Researcher: The target is an SMI1/KNR4 family protein from Proteus, and the site is a mostly helical patch on its surface.

Target sequence: MKNNQLINYLHTVYPELPINIHKIKGYSDDEIKKIERLYRINVTEQLYDFLSCMGRCSGGFFGDSSLLFYRNSFSVRDHVQFQIGSCSELCGIQKHDLLNKKPFFFSIESETQHLFLLTYSDNPNKVYQYDENEEVIKNTHWDFNGYLKYLIDKSTKKNINNILKYDFIGELIEI

Starting minibinder, 69 residues: MPKVSEEFAIFLIRKSSVQIYQSDDEEKNRERRQKIKEALEQHPELKDFAIRIAEVFDSPELIEYIRGV

Modelled complex:
């Protein structure tokens, strides 16, 4: 399902960004239930809007970058392995209690900064950061949509050509 | 195995399944399958989830093991 409000919100950040709206592809509600079961997360609010709208392909808003959703080299197996590894790191710093809040890791910045949501919590949209180097969890100032805006805004400041971004497609559930 | 929460059982099932996928060590894989069995005995509602994870890792022997739990 395409969310025109989300598409308009993101396009306002970078109006000249070449977007192929016909390539924007998300997950159906039945597929989102499969995501919830496989990853043991709650898909609600901003994560739901994103996954249902563009979870498989953003049409050019995002490429194979910090967001894990569109990595062409990631199989479903790789996605599941990454979540397990990230949860093991939380256990390794004695944050076992966070498993009850159903964390979902969705982005890696600078190879050492892991961004995640707590999908079963009072604010399922709030973005948290695990710093692998310092082995600490930090709050960010972003909710999920704010982080997406930040990524697009960062690309405008870098004057990055995004022509190849709509060739990046991800898959969370279909093997 | 001591009592574990549902969320920790989910973590154990996923972690043990990945370890079985990554290893040819049958003695250790027997221990890993036993951990999955024990988690499912405490949390039988997770059986379909455990089968789904084993399917993701293309582990037909693990699928049959779980079905027998």
């Amino acid at each position: 399902m395409k969310n025109n409000q989300l598409i308009n919100y993101l396009h306002t950040v970078y109006p000249e960004l070449p977007i192929n709206i016909h390539k924007i592809k998300g997950y159906s509600d039945d597929e989102i239930k499969k995501i919830e079961r496989l990853y043991r997360i709650n898909v609600t609010e901003q994560l739901y809007d994103f996954l249902s709208c563009m979870g498989r392909c953003s049409g050019g808003f995002f490429g194979d970058s910090s967001l894990l959703f569109y990595r062409n080299s990631f199989s479903v197996r790789d996605h599941v392995q990454f979540q397990i590894g990230s949860c093991s790191e939380l256990c390794g710093i004695q944050k076992h209690d966070l498993l009850n809040k159903k964390p979902f890791f969705f982005s890696i910045e600078s190879e050492t900064q892991h961004l995640f949501l707590l999908t079963y919590s009072d604010n399922p949209n709030k973005v948290y950061q695990y710093d692998e180097n310092e082995e600490v969890i930090k709050n960010t100032h972003w909710d999920f949509n704010g982080y997406l805006k930040y990524l697009i805004d960062k690309s405008t400041k870098k004057n990055i050509n995004n022509i190849l971004k709509y060739d990046f497609i991800g898959e969370l559930i279909e093997i | 195995m001591p009592k574990v929460s549902e969320e920790f059982a989910i973590f154990l099932i996923r972690k043990s399944s990945v370890q079985i996928y990554q290893s040819d060590d049958e003695e250790k894989n027997r221990e890993r399958r036993q951990k999955i069995k024990e988690a499912l005995e405490q949390h039988p509602e997770l059986k379909d989830f455990a089968i789904r994870i084993a399917e993701v890792f293309d582990s037909p022997e693990l699928i049959e093991y779980i079905r027998g739990v």

Modeller: Binder helices 1 and 3 meet the target's helical residues between V76 and N100, along with loop residues including R40. All structures and outcomes here are computed predictions, untested by experiment. Each variant is compared with the parent sequence, the best so far, and only improvements carry forward.

Researcher: Binder F49, in helix 3, rests against target R40. True or false: F49H would favor binding.

Modeller: False; predicted binding is worse, and the binder has no reliable placement. In this sequence, a smaller, more polar ring may cover the arginine less well.

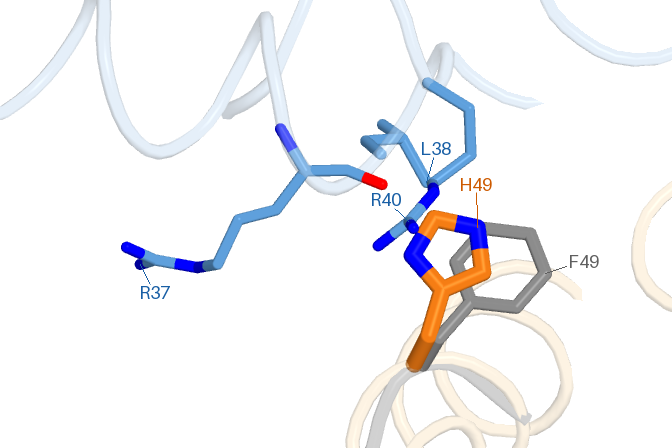
F49H overlaid on the parent pose near target R37, L38 and R40, with the old side chain gray, the new one orange and target residues blue. In every panel, a dashed line is a polar contact in that particular model; the text goes by what most predictions agree on, which may be fewer bonds.

Researcher: After F49N, at that same contact with target R40, how well does it bind?

Modeller: Probably less well than before, and its position is uncertain. Asparagine likely lacks the flat surface that lets a ring lie against arginine.

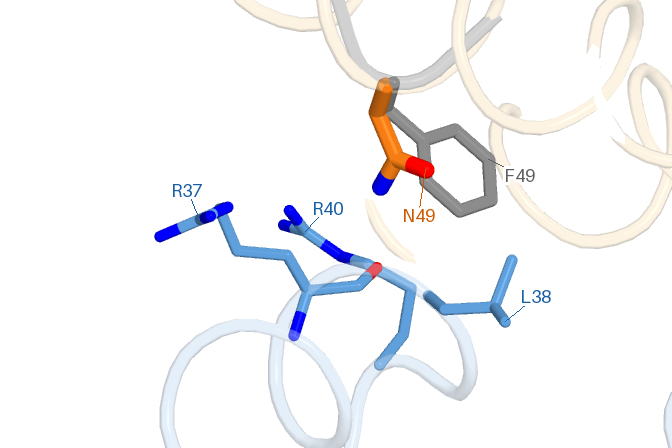
F49N overlaid on the parent pose, beside target R37, L38 and R40.

Researcher: Binder R14, in helix 1, touches target I84. Does R14M damage the interface?

Modeller: No, predicted binding improves greatly, and this becomes the parent sequence. M14 keeps the I84 contact, although binder E7 loses target K102 and binder V56 loses target V76. Methionine probably suits the nonpolar isoleucine by offering a long, flexible chain without a charge to bury.

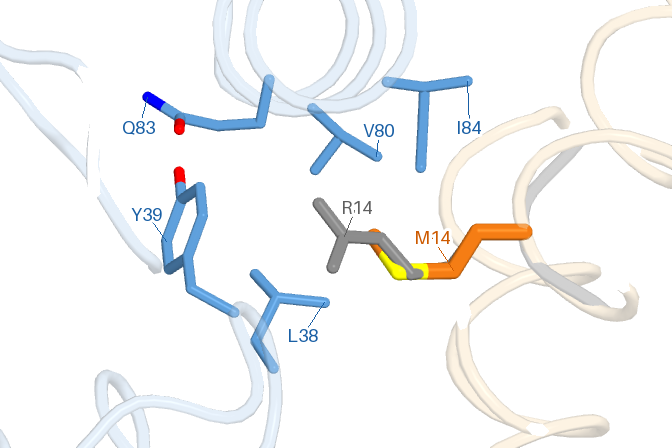
R14M among target L38, Y39, V80, Q83 and I84.

Researcher: Binder F11, in helix 1, nestles among target C87, S88, C91 and L99. True or false: F11Y would help.

Modeller: False; modelled binding is far worse, with no dependable pose. This largely nonpolar patch may have neither room nor a partner for the added hydroxyl.

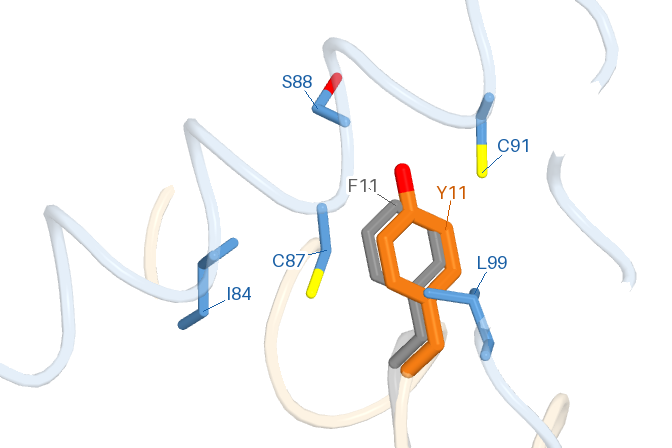
F11Y with target I84, C87, S88, C91 and L99.

Researcher: How does the binder fare when F49E replaces the ring lying on target R40?

Modeller: Probably less well. E49 forms a salt bridge with R40, but binder E6 loses its own, and binder E7 leaves target L99 and N100. Binder Y21 gains target Q81, while binder R52 approaches the like-charged target R37. The glutamates may simply trade one arginine, at a cost elsewhere.

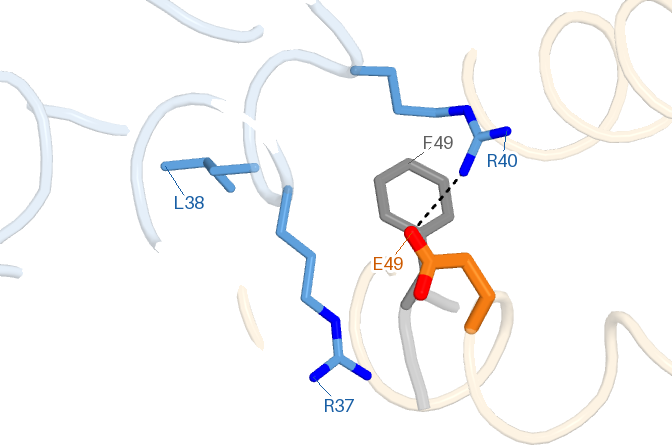
F49E beside target R37, L38 and R40.

Researcher: Binder S5, in a loop, grazes target N100. Does S5T hurt?

Modeller: Yes, binding is expected to suffer. Threonine makes the same marginal contact, so the contacts don't explain the drop.

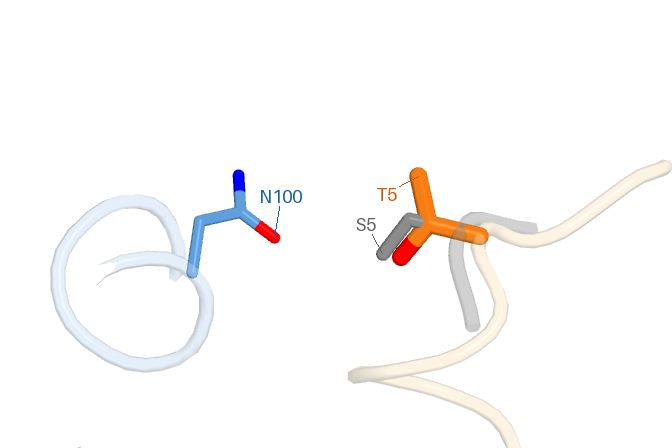
S5T near target N100.

Researcher: True or false: F11V, replacing the ring against target C87, S88, C91 and L99, would favor binding.

Modeller: False; the prediction is far worse, and the binder cannot be placed with confidence. Valine is probably too short to span the patch. With tyrosine also disfavored, both size and polarity seem to matter.

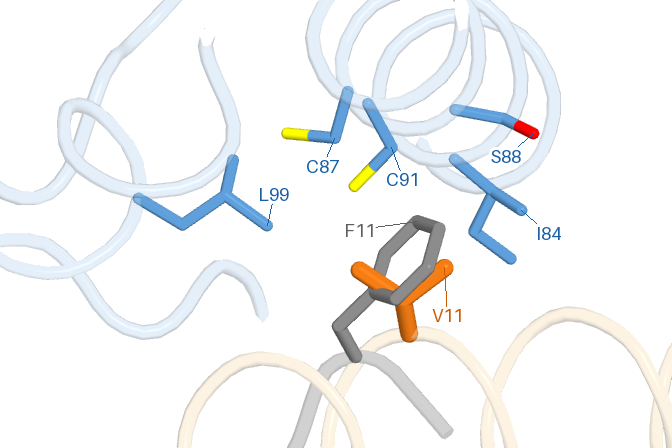
F11V with target I84, C87, S88, C91 and L99.

Researcher: Binder L46, in helix 3, only brushes target R40. How good is binding after L46A?

Modeller: It is predicted to be weaker. A46 has no consistent target contact. Binder E7 exchanges target L99 for a salt bridge with R40, and binder K15 loses target I84. Leucine may help hold the binder's helices in position.

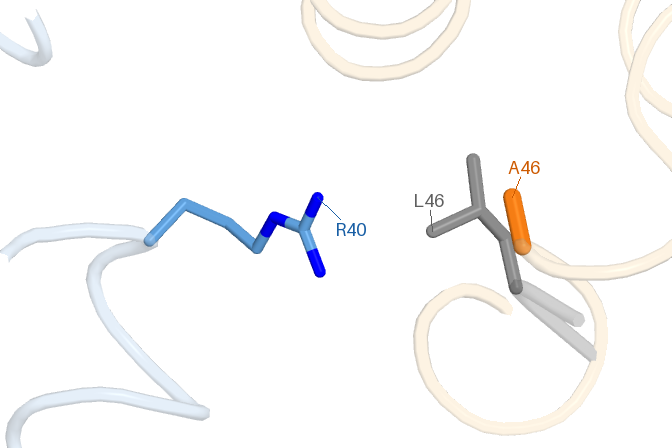
L46A near target R40.

Researcher: Binder K15, in helix 1, lies against target I84. Would K15L damage the interface?

Modeller: Yes, computed binding falls sharply, leaving no trustworthy pose. Leucine might seem a natural partner for isoleucine, but lysine may supply nonpolar contact through its stem while keeping its charged tip in polar surroundings.

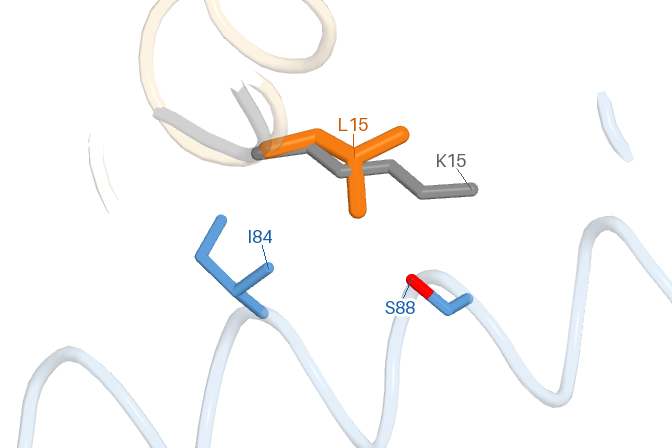
K15L overlaid on the parent pose, with target I84 and S88.

Researcher: Binder F57, in helix 3, contacts target R77, V80 and Q81. True or false: F57Y would improve on the parent sequence.

Modeller: False; predicted binding is much worse. Tyrosine keeps those contacts and adds a hydrogen bond to the R77 backbone, so contacts alone don't account for it. Stripping water from the hydroxyl may cost more than the bond repays.

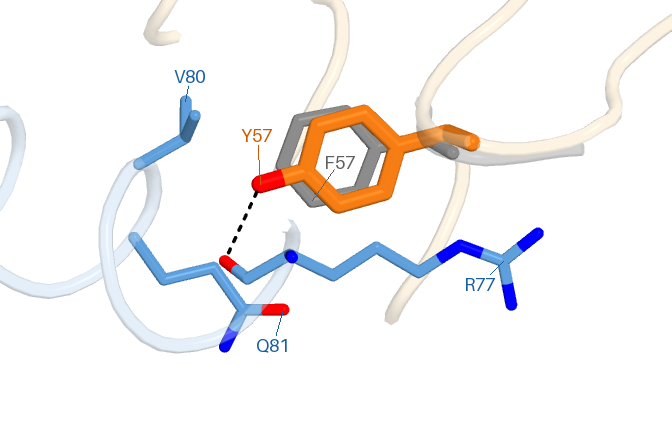
F57Y against target R77, V80 and Q81.

Researcher: And how well does it bind with F57D, at the same spot on target R77, V80 and Q81?

Modeller: Probably far less well, and no clear arrangement emerges. Aspartate could in principle pair with R77, but both replacements suggest this spot prefers a wholly nonpolar ring.

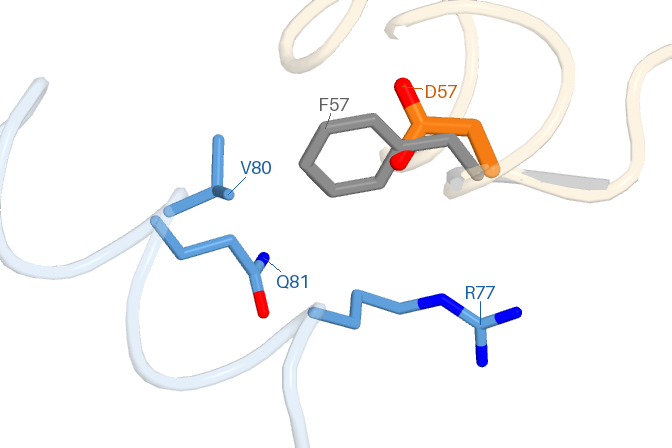
F57D overlaid on the parent pose, with target R77, V80 and Q81.

Researcher: Binder F49 still rests on target R40. Does F49H harm the interface now that the parent sequence carries M14?

Modeller: No, it is predicted to benefit binding, and it is kept. H49 stays against R40 and hydrogen-bonds to the backbone of target L38. Histidine combines a flat ring with polar nitrogens, which may suit this spot. The same mutation is disfavored alongside R14, so perhaps M14 seats the binder well enough for that bond to form.

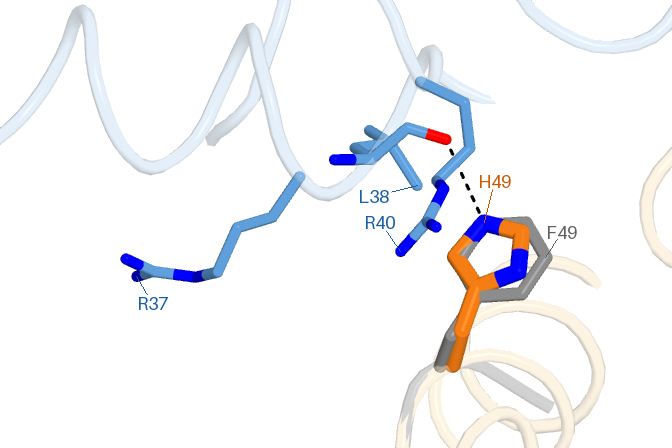
F49H beside target R37, L38 and R40.

Researcher: Binder F8, in helix 1, leans on target H96. True or false: F8L would favor binding.

Modeller: False; modelled binding drops steeply. L8 merely skims target L99. Binder K15 and V56 lose target I84 and I175, respectively, though binder E7 gains target K102 and H49 bonds to the target's R37 backbone. Leucine probably lacks the reach and flat face to engage H96.

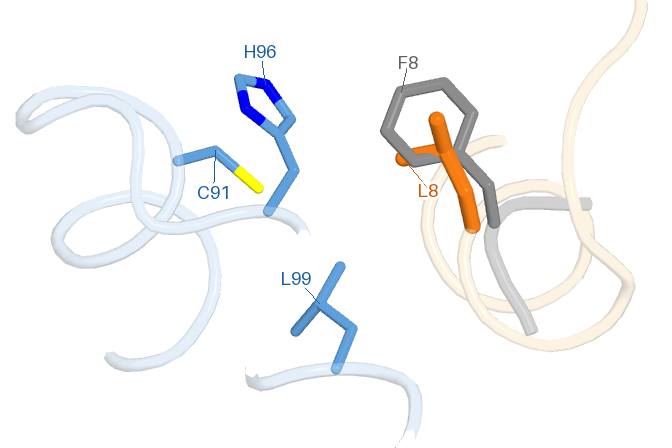
F8L with target C91, H96 and L99.

Researcher: Binder M14 sits against target I84. How well does the M14V variant bind?

Modeller: Far less well, by prediction. The binder adopts a different pose, with V14 against target I21 and F61. Being nonpolar seems insufficient here: valine is shorter than methionine, and its branching suits helices less.

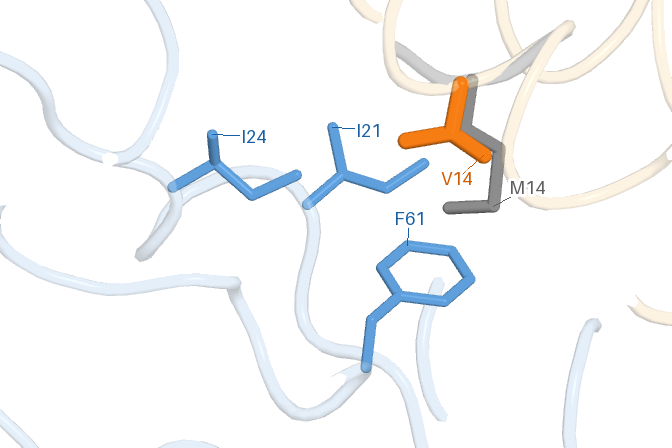
M14V with the old binder overlaid on the new pose, near target I21, I24 and F61.

Researcher: Binder V18, in helix 1, touches target Q81 and I84. Can you tell me whether V18D damages the interface?

Modeller: It doesn't; a large gain in binding is predicted, and it joins the parent sequence. D18 hydrogen-bonds to Q81 while still touching I84. Binder K15 gains a hydrogen bond to target S88, H49 settles against target L38, and V56 exchanges target I175 for V76. Aspartate probably gives the glutamine a polar partner that valine cannot.

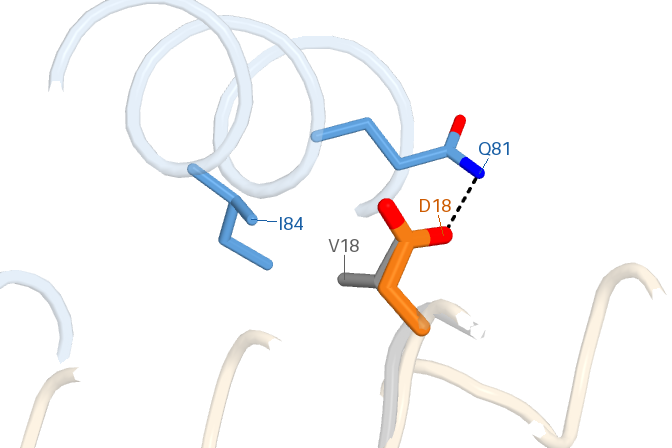
V18D beside target Q81 and I84.

Researcher: Binder V56, in helix 3, contacts target V76, R77 and V80, and its backbone hydrogen-bonds to R77. True or false: V56D would help.

Modeller: False; expected binding is far worse, and the placement becomes unreliable. Despite the nearby arginine, burying a charge against the target's valines is probably costly.

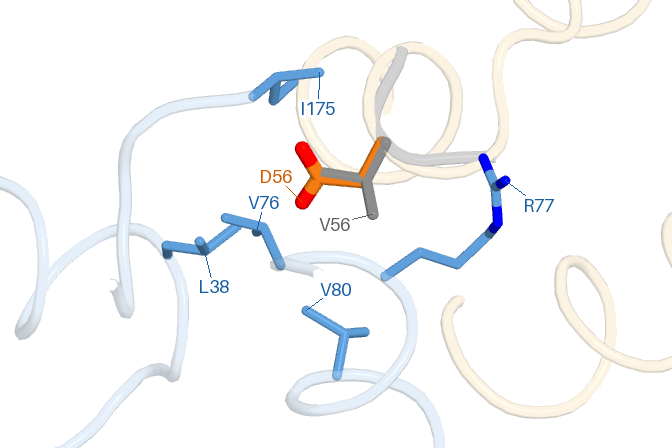
V56D overlaid on the parent pose, with target L38, V76, R77, V80 and I175.

Researcher: Which variant ranks highest overall?

Modeller: R14M/V18D/F49H, which has a confidently modelled interface and is predicted to bind far better than the start.

Its sequence: MPKVSEEFAIFLIMKSSDQIYQSDDEEKNRERRQKIKEALEQHPELKDHAIRIAEVFDSPELIEYIRGV

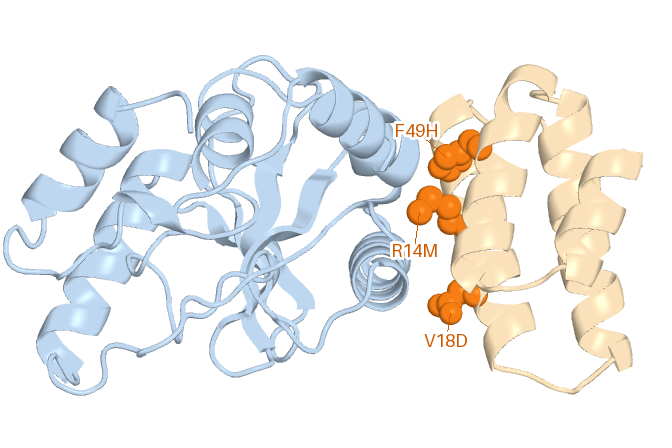
The final complex, with the target pale blue, the binder pale orange and the R14M/V18D/F49H side chains as orange spheres.

Researcher: What does this target want from a binder?

Modeller: The predictions favor a closely fitted nonpolar core: binder F8 on target H96 and L99, F11 on the patch around C87 and C91, M14 on I84, and V56 and F57 around R77 and V80. Around that core, they favor polar partners: binder D18 for target Q81, K15 for S88 and, with M14 present, H49 for the L38 backbone. Binder E6 and I10 at target R40, E7 near L99 and Y21 at R77 also make contact, though no variant tests them.

The predictions argue against shrinking the core side chains, adding hydroxyls at binder positions 11 or 57, placing charge at 14, 56 or 57, or swapping K15 for leucine. Even peripheral S5 and L46 fare better than their replacements, and an added hydrogen bond or salt bridge does not by itself mean better predicted binding.